# Nanobody variants against a predicted URI-domain endonuclease

The target was a predicted endonuclease containing a URI domain, from Bacteroidota.

Target sequence (possibly one domain of the protein): MCYCYILYSESLDKYYIGHSCESLQERLRKHLSNHKGFTSKAKDWIIIYFENFNSKIEAYKREREIKAWKSKSKIQKLIGEINQIEHPDL

Starting nanobody (numbered sequentially, not by an antibody scheme): QVQLQESGGGLVQPGGSLRLSCAASGFDFEMYFMYWVRQAPEKGLEWVSTILPPPLKTYYKDSVKGRFTVSRDNAKNTLYLQMNSLKPEDAAQYYCAAGPGINRSGAAYRGQGTQVTVSS

Co-folded model of the target and the binder:
Amino acid sequence: MCYCYILYSESLDKYYIGHSCESLQERLRKHLSNHKGFTSKAKDWIIIYFENFNSKIEAYKREREIKAWKSKSKIQKLIGEINQIEHPDL
Amino acid sequence: QVQLQESGGGLVQPGGSLRLSCAASGFDFEMYFMYWVRQAPEKGLEWVSTILPPPLKTYYKDSVKGRFTVSRDNAKNTLYLQMNSLKPEDAAQYYCAAGPGINRSGAAYRGQGTQVTVSS
Repeated sequence: MCYCYILYSESLDKYYIGHSCESLQERLRKHLSNHKGFTSKAKDWIIIYFENFNSKIEAYKREREIKAWKSKSKIQKLIGEINQIEHPDL
Repeated sequence: QVQLQESGGGLVQPGGSLRLSCAASGFDFEMYFMYWVRQAPEKGLEWVSTILPPPLKTYYKDSVKGRFTVSRDNAKNTLYLQMNSLKPEDAAQYYCAAGPGINRSGAAYRGQGTQVTVSS
């Protein structure tokens, strides 16, 4: 089982898109312990969305597709707007 | 064969407490966003609470904040809702739901529900 996933940082108000064939909790742990790269800029990253795939190739293809949007608003529509969750303040 | 089975509903007086449970199977529970939603007669589904995968951040509808507590035990594949200070407006069929994202409108799975009745 492989995944395409989206992280969100409230402190940065930014998204990170990745793929993994390991558990997403282990993947998140590595992001949060990372001293380099884009996700090292914050410690409040959370998994906010994921999609399942049977292969790494399909997960990577989806990651590239989402990254190619270069659009925060399209990412927000994909995952639904966070504000539609009526609380808490995040 | 995803299964979500709610339990713990019942009849309680205003001000009383109930604890709902949701036993999950057939999916990787630890990785899923879990939700509580409810439906009163003649109303649509109303979101109540969300708990994220670890780090287990929680969110609540304003009208239940401070009275309800959502939690999960990933080792037991079980979601909980502790409901205190129950009011007549809390009476509803309560459903456990699971989805791949923080927005509950994308929920992939929903249980059959458990009835909560609040009356004197």

All structures and outcomes below are computational predictions, and none was measured experimentally.

## 1. G99A

The modelled interface deteriorated when G99A was introduced into CDR3 of the starting nanobody, the initial working design. G99 had only grazed target F50, and the alanine variant could not be placed reliably on the target. The loop may need the small size or backbone freedom of glycine here, and G99 was retained.

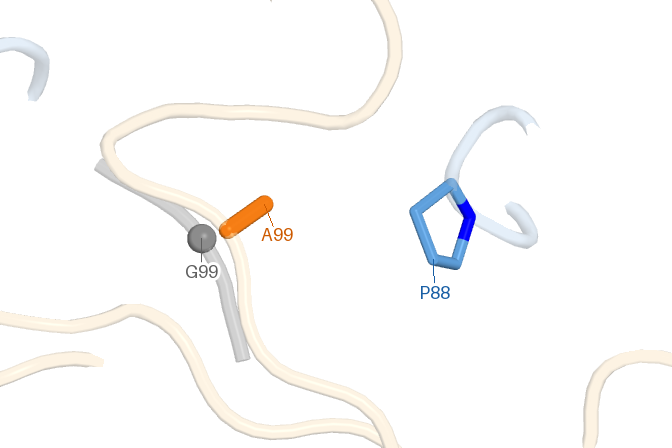
G99A near target P88, with the old side chain in gray, the new one in orange and the target residue in blue. These views use one predicted model apiece and draw its polar contacts as dashes; a bond that most other predictions lack is treated as absent in the text.

## 2. E30T

E30T, in CDR1, left the modelled interface essentially unchanged. Glutamate had rested against target Q25, whereas threonine scarcely reached it, suggesting that this contact contributed little. The mutation was not carried forward.

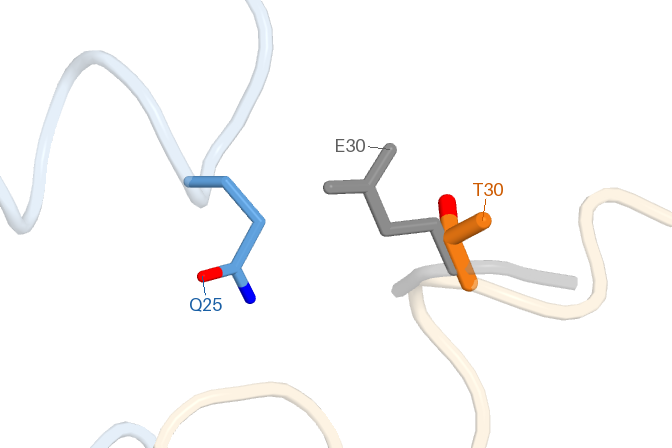
E30T beside target Q25.

## 3. F33N+Y59R

With F33N+Y59R, the modelled interface deteriorated. In the working design, F33 of CDR1 lay against target I48 and F50, and Y59 of CDR2 against target I85 and H87. The variant had no dependable binding mode and was set aside. Loss of aromatic packing was a plausible cause, but the two mutations could not be judged separately.

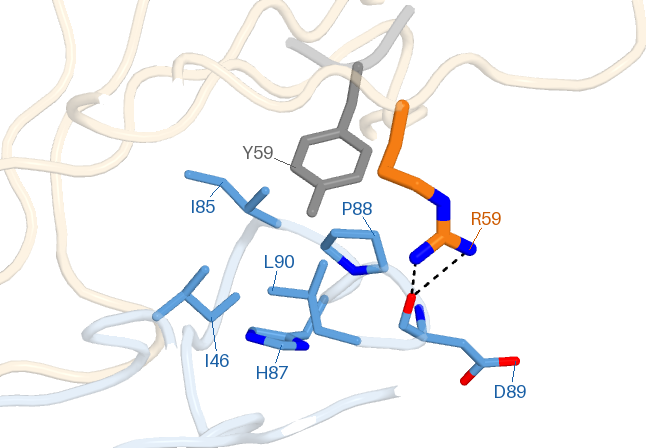
Y59R with target I46, I85, H87, P88, D89 and L90.

## 4. K57W

The CDR2 mutation K57W caused the modelled interface to deteriorate. Lysine had made only marginal contact with target E10, and the position of the tryptophan variant on the target was uncertain. A flexible, positively charged side chain may suit this acidic neighbour better than a bulky ring. K57 stayed.

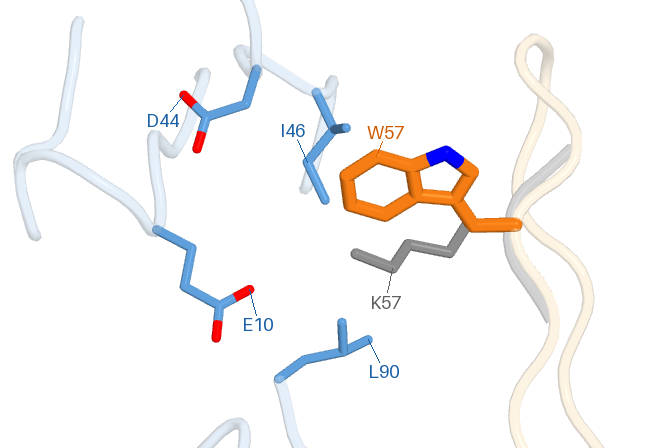
K57W, superimposed on the earlier design's pose, with target E10, D44, I46 and L90.

## 5. P54F+P100Q

P54F+P100Q improved the modelled interface greatly. In CDR2, P54 had contacted only target Q25, whereas F54 spanned helix residues L24, Q25 and L28 and strand residue I47 of the target, a largely hydrophobic patch suited to a phenyl ring. In CDR3, Q100 preserved proline's packing and backbone hydrogen bond with target F50. This variant alone could not apportion the gain, and both mutations entered the working design.

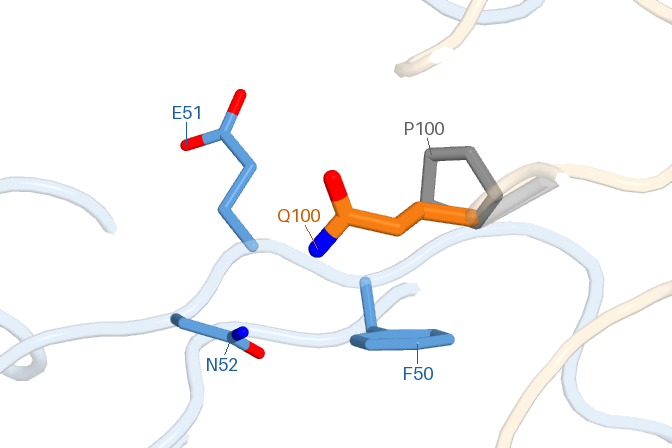
P100Q alongside target F50, E51 and N52.

## 6. Q100Y

The modelled interface deteriorated sharply with Q100Y. Glutamine had lain against target F50 and paired with its backbone, but no reliable arrangement emerged for the tyrosine variant. The rigid ring may have been hard to accommodate beside the target strand, and Q100 was kept.

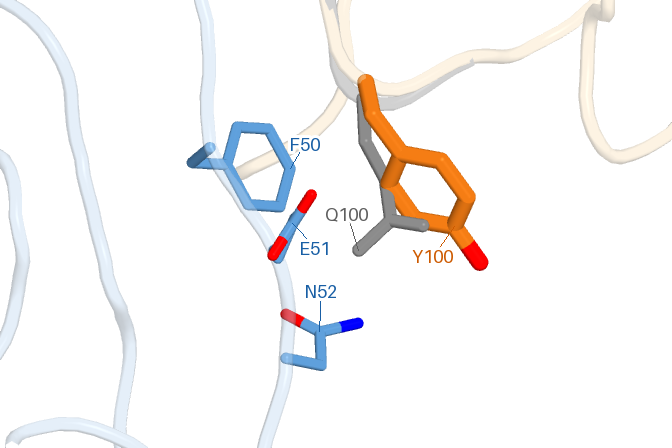
Q100Y with target F50, E51 and N52.

## 7. I102M

I102M, in CDR3, led to a deterioration of the modelled interface and was dropped. Methionine kept isoleucine's backbone hydrogen bond and packing with target I48 and also reached target I85, so the contacts did not explain the result. One possibility is that β-branched isoleucine better supports the extended backbone needed for strand pairing.

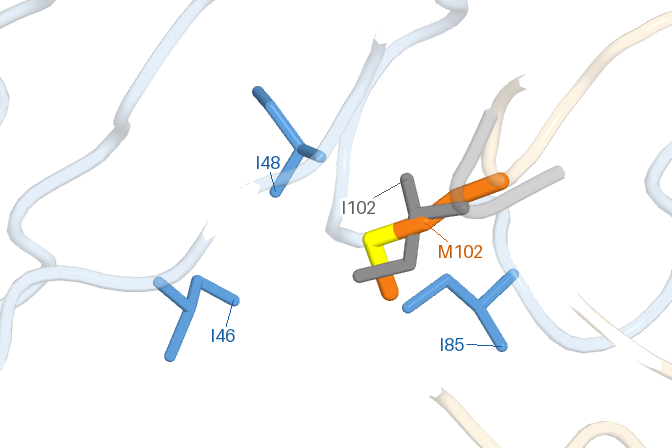
I102M with target I46, I48 and I85.

## 8. F33W

After F33W, the modelled interface deteriorated markedly. Phenylalanine had covered target I48 and F50; tryptophan kept I48 but exchanged F50 for target I85, and the nanobody shifted. Binder W47, N103 and R104 gained contacts with target P88, I79 and Y49, respectively, but W47 lost target I85 and binder F54 lost target L24 and I47. The larger ring apparently moved CDR2 partly off its hydrophobic patch. F33 was retained.

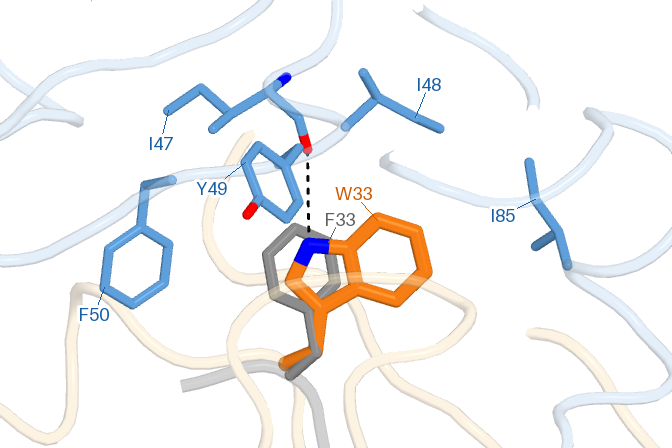
F33W with target I47, I48, Y49, F50 and I85.

## 9. M31I

M31I, in CDR1, improved the modelled interface and joined the working design. Methionine had contacted target Y3 and L24, whereas isoleucine contacted Y3 and F50. A compact, branched hydrophobic side chain seemed to fit these two aromatic strand residues of the target well.

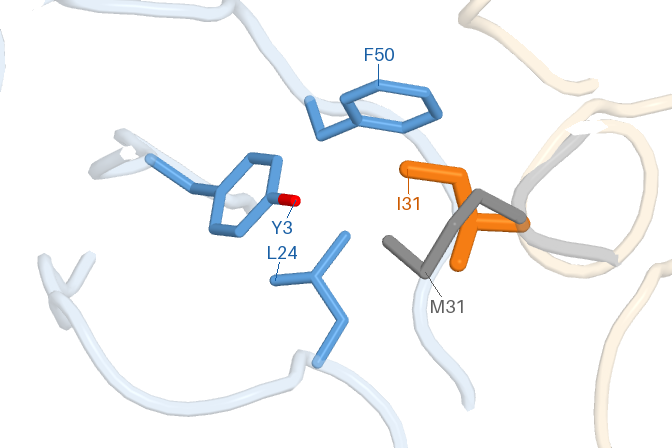
M31I with target Y3, L24 and F50.

## 10. Q100P

The reversion Q100P produced a large deterioration in the modelled interface and was not kept. Packing and backbone hydrogen bonding with target F50 persisted. Further along CDR3, however, N103 lost its hydrogen bond to the backbone of target E81 and its contact with target I85, while gaining target I79. Glutamine thus mattered in its own right, perhaps because proline restricted the shape of the loop.

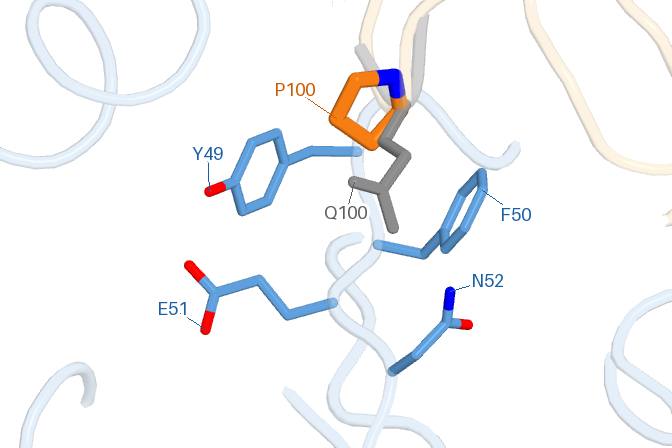
Q100P alongside target Y49, F50, E51 and N52.

## 11. R104Y

With R104Y in CDR3, the modelled interface improved. Arginine had formed a backbone hydrogen bond with target I79 and lain against target I79 and D89; tyrosine instead rested on target I85, and the nanobody repositioned. Binder I102 gained target L90, and binder S105 gained target G80. Meanwhile, binder Y59 and N103 left target I85, and N103 lost its bond to target E81. Aromatic packing on isoleucine may have helped, although its effect could not be separated from the rearrangement. This variant became the working design.

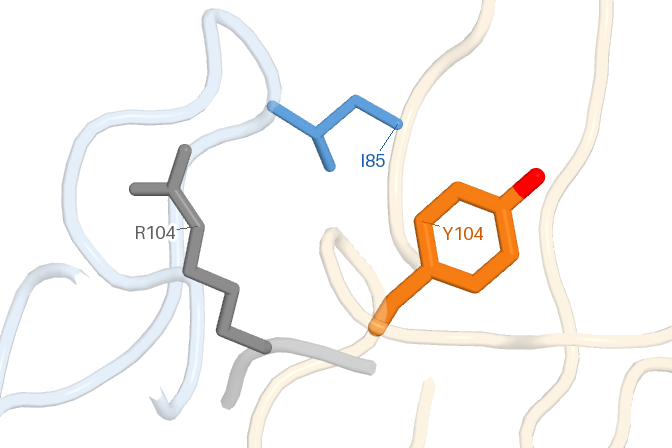
R104Y with target I85, the old binder superimposed on the new pose.

## 12. I102Y

I102Y made the modelled interface deteriorate substantially. Tyrosine maintained the backbone hydrogen bond and packing with target I48 and reached target I79, but lacked isoleucine's contact with target L90 and its backbone hydrogen bond to target H87. Binder S105 also left target G80. Together with I102M, this suggested a need for isoleucine's shape beyond hydrophobicity alone, and I102 remained.

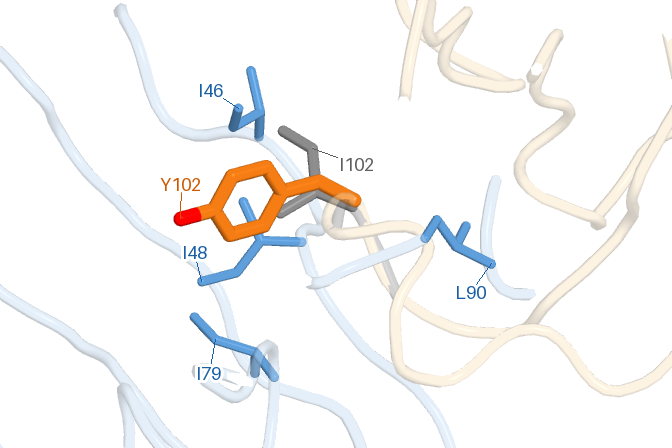
I102Y with target I46, I48, I79 and L90.

## 13. Y32L+Q100N

The modelled interface deteriorated with Y32L+Q100N. In CDR1, Y32 had leaned on target F50, while leucine found no consistent partner. Q100 by now also formed a hydrogen bond to target N52. The shorter asparagine lost it, although it kept the F50 interactions and added a bond to that residue's backbone. Binder S105 lost target G80. Either mutation could have been responsible, and neither was adopted.

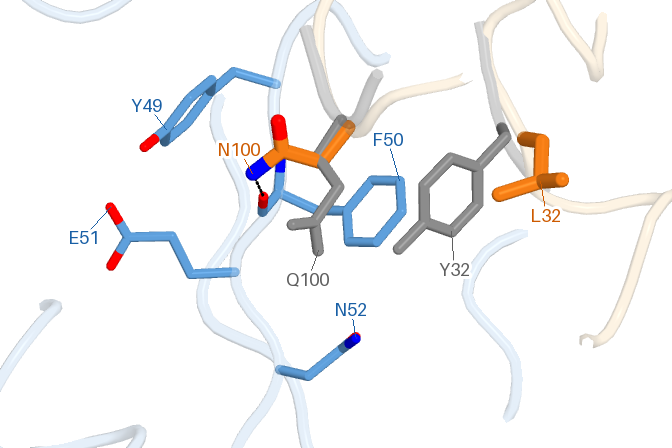
Y32L+Q100N with target Y49, F50, E51 and N52.

## 14. I31E

On introduction of I31E, the modelled interface deteriorated. Glutamate replaced packing against target Y3 and F50 with a hydrogen bond to Y3. That bond probably did not repay the lost nonpolar contact and the cost of desolvating a charge. The variant was discarded.

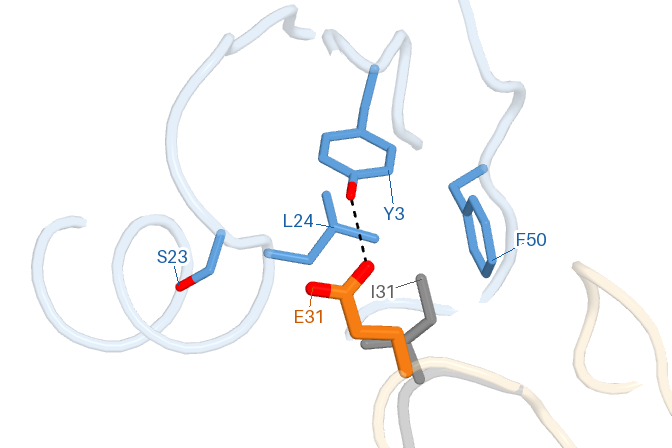
I31E with target Y3, S23, L24 and F50.

## 15. I31A

I31A brought a severe deterioration of the modelled interface. Alanine lost target Y3 and only brushed target F50, presumably because a methyl group could not fill the space that isoleucine had occupied. The working design kept I31.

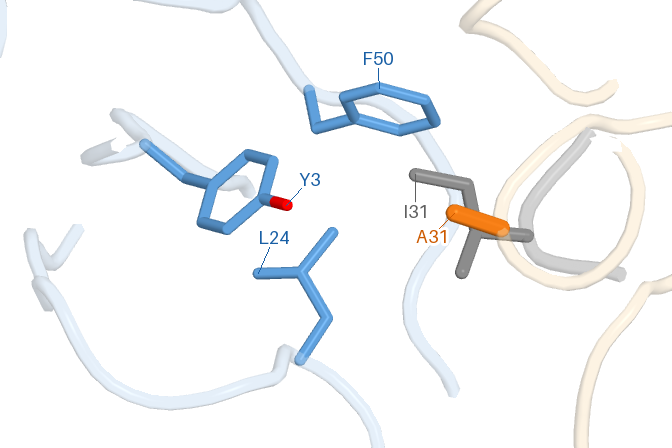
I31A with target Y3, L24 and F50.

## 16. Q100Y

When Q100Y was repeated in the design now carrying I31 and Y104, the modelled interface again deteriorated sharply. This time tyrosine could be placed, and it retained the packing and backbone pairing with target F50. The hydrogen bond to target N52 disappeared, as did the contact between binder S105 and target G80. Glutamine's flexible, amide-tipped side chain appeared better matched to this site and was retained.

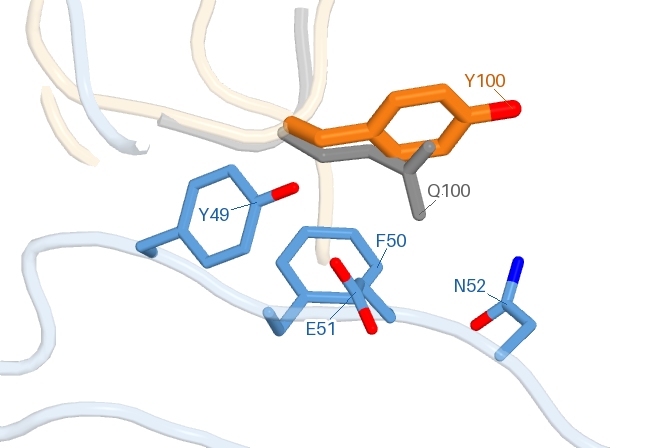
Q100Y alongside target Y49, F50, E51 and N52.

## 17. N103Y

N103Y, in CDR3, improved the modelled interface. Asparagine had engaged only target H87, through packing and a hydrogen bond. Tyrosine gave up the bond but nestled among target I79, G80, E81, H87, P88 and L90. Its broad ring probably filled space between the helix and the C-terminal loop of the target. The mutation was added to the working design.

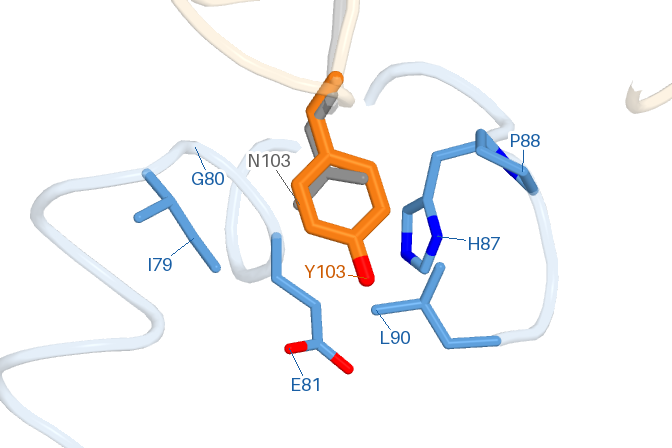
N103Y with target I79, G80, E81, H87, P88 and L90.

## 18. G101W

The modelled interface deteriorated strongly with G101W in CDR3. Glycine had lightly touched target I48 and Y49, whereas tryptophan pressed against target Y49, L78 and I79. However, binder Y103 lost target E81, and binder S105 lost its hydrogen bond to the backbone of target G80. Added bulk or reduced backbone freedom may have disturbed the rest of the loop, and G101 was kept.

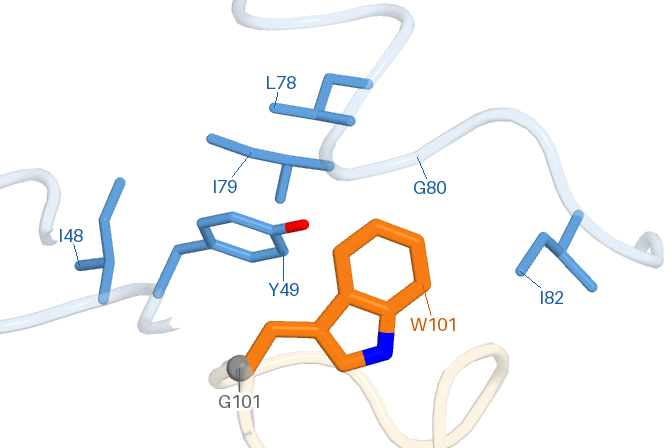
G101W with target I48, Y49, L78, I79, G80 and I82.

## Final design

The best design overall was variant 17, carrying M31I+P54F+P100Q+N103Y+R104Y. Its modelled interface was greatly improved over that of the starting nanobody and was predicted with confidence.

Final sequence: QVQLQESGGGLVQPGGSLRLSCAASGFDFEIYFMYWVRQAPEKGLEWVSTILPFPLKTYYKDSVKGRFTVSRDNAKNTLYLQMNSLKPEDAAQYYCAAGQGIYYSGAAYRGQGTQVTVSS

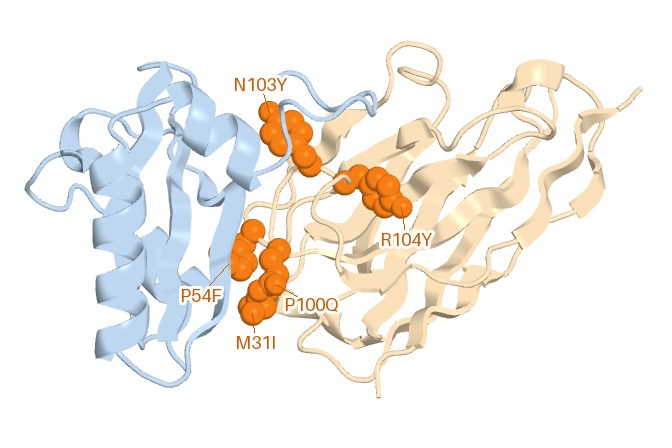
The whole final complex, with the target in pale blue, the binder in pale orange and side chains that differ from the start as orange spheres.

## What the predictions favored

The predictions favored hydrophobic coverage of the target strand around I48 and F50, combined with backbone pairing to those residues from binder positions 102 and 100. Isoleucine was preferred at 102, and at 100 the preference was for glutamine, which also reached target N52. In CDR1, branched I31 and aromatic Y32 and F33 gathered around target F50, although Y32 was never varied alone.

Aromatic side chains carried the flanking contacts. Binder F54, introduced only as part of a pair, covered target L24, Q25, L28 and I47, while binder Y103 and Y104 engaged the target's C-terminal loop. Binder W47 and Y59 also lay on that loop, and binder K61 formed a salt bridge with target E86, but their individual contributions were not isolated.

The predictions argued against alanine or glutamate at binder position 31, tryptophan at 33 or 57, proline or tyrosine at 100, methionine or tyrosine at 102, and the tested replacements of G99 and G101. Extra contacts alone were not enough: larger side chains appeared useful on the flanks, whereas those tried along the central strand were disfavored.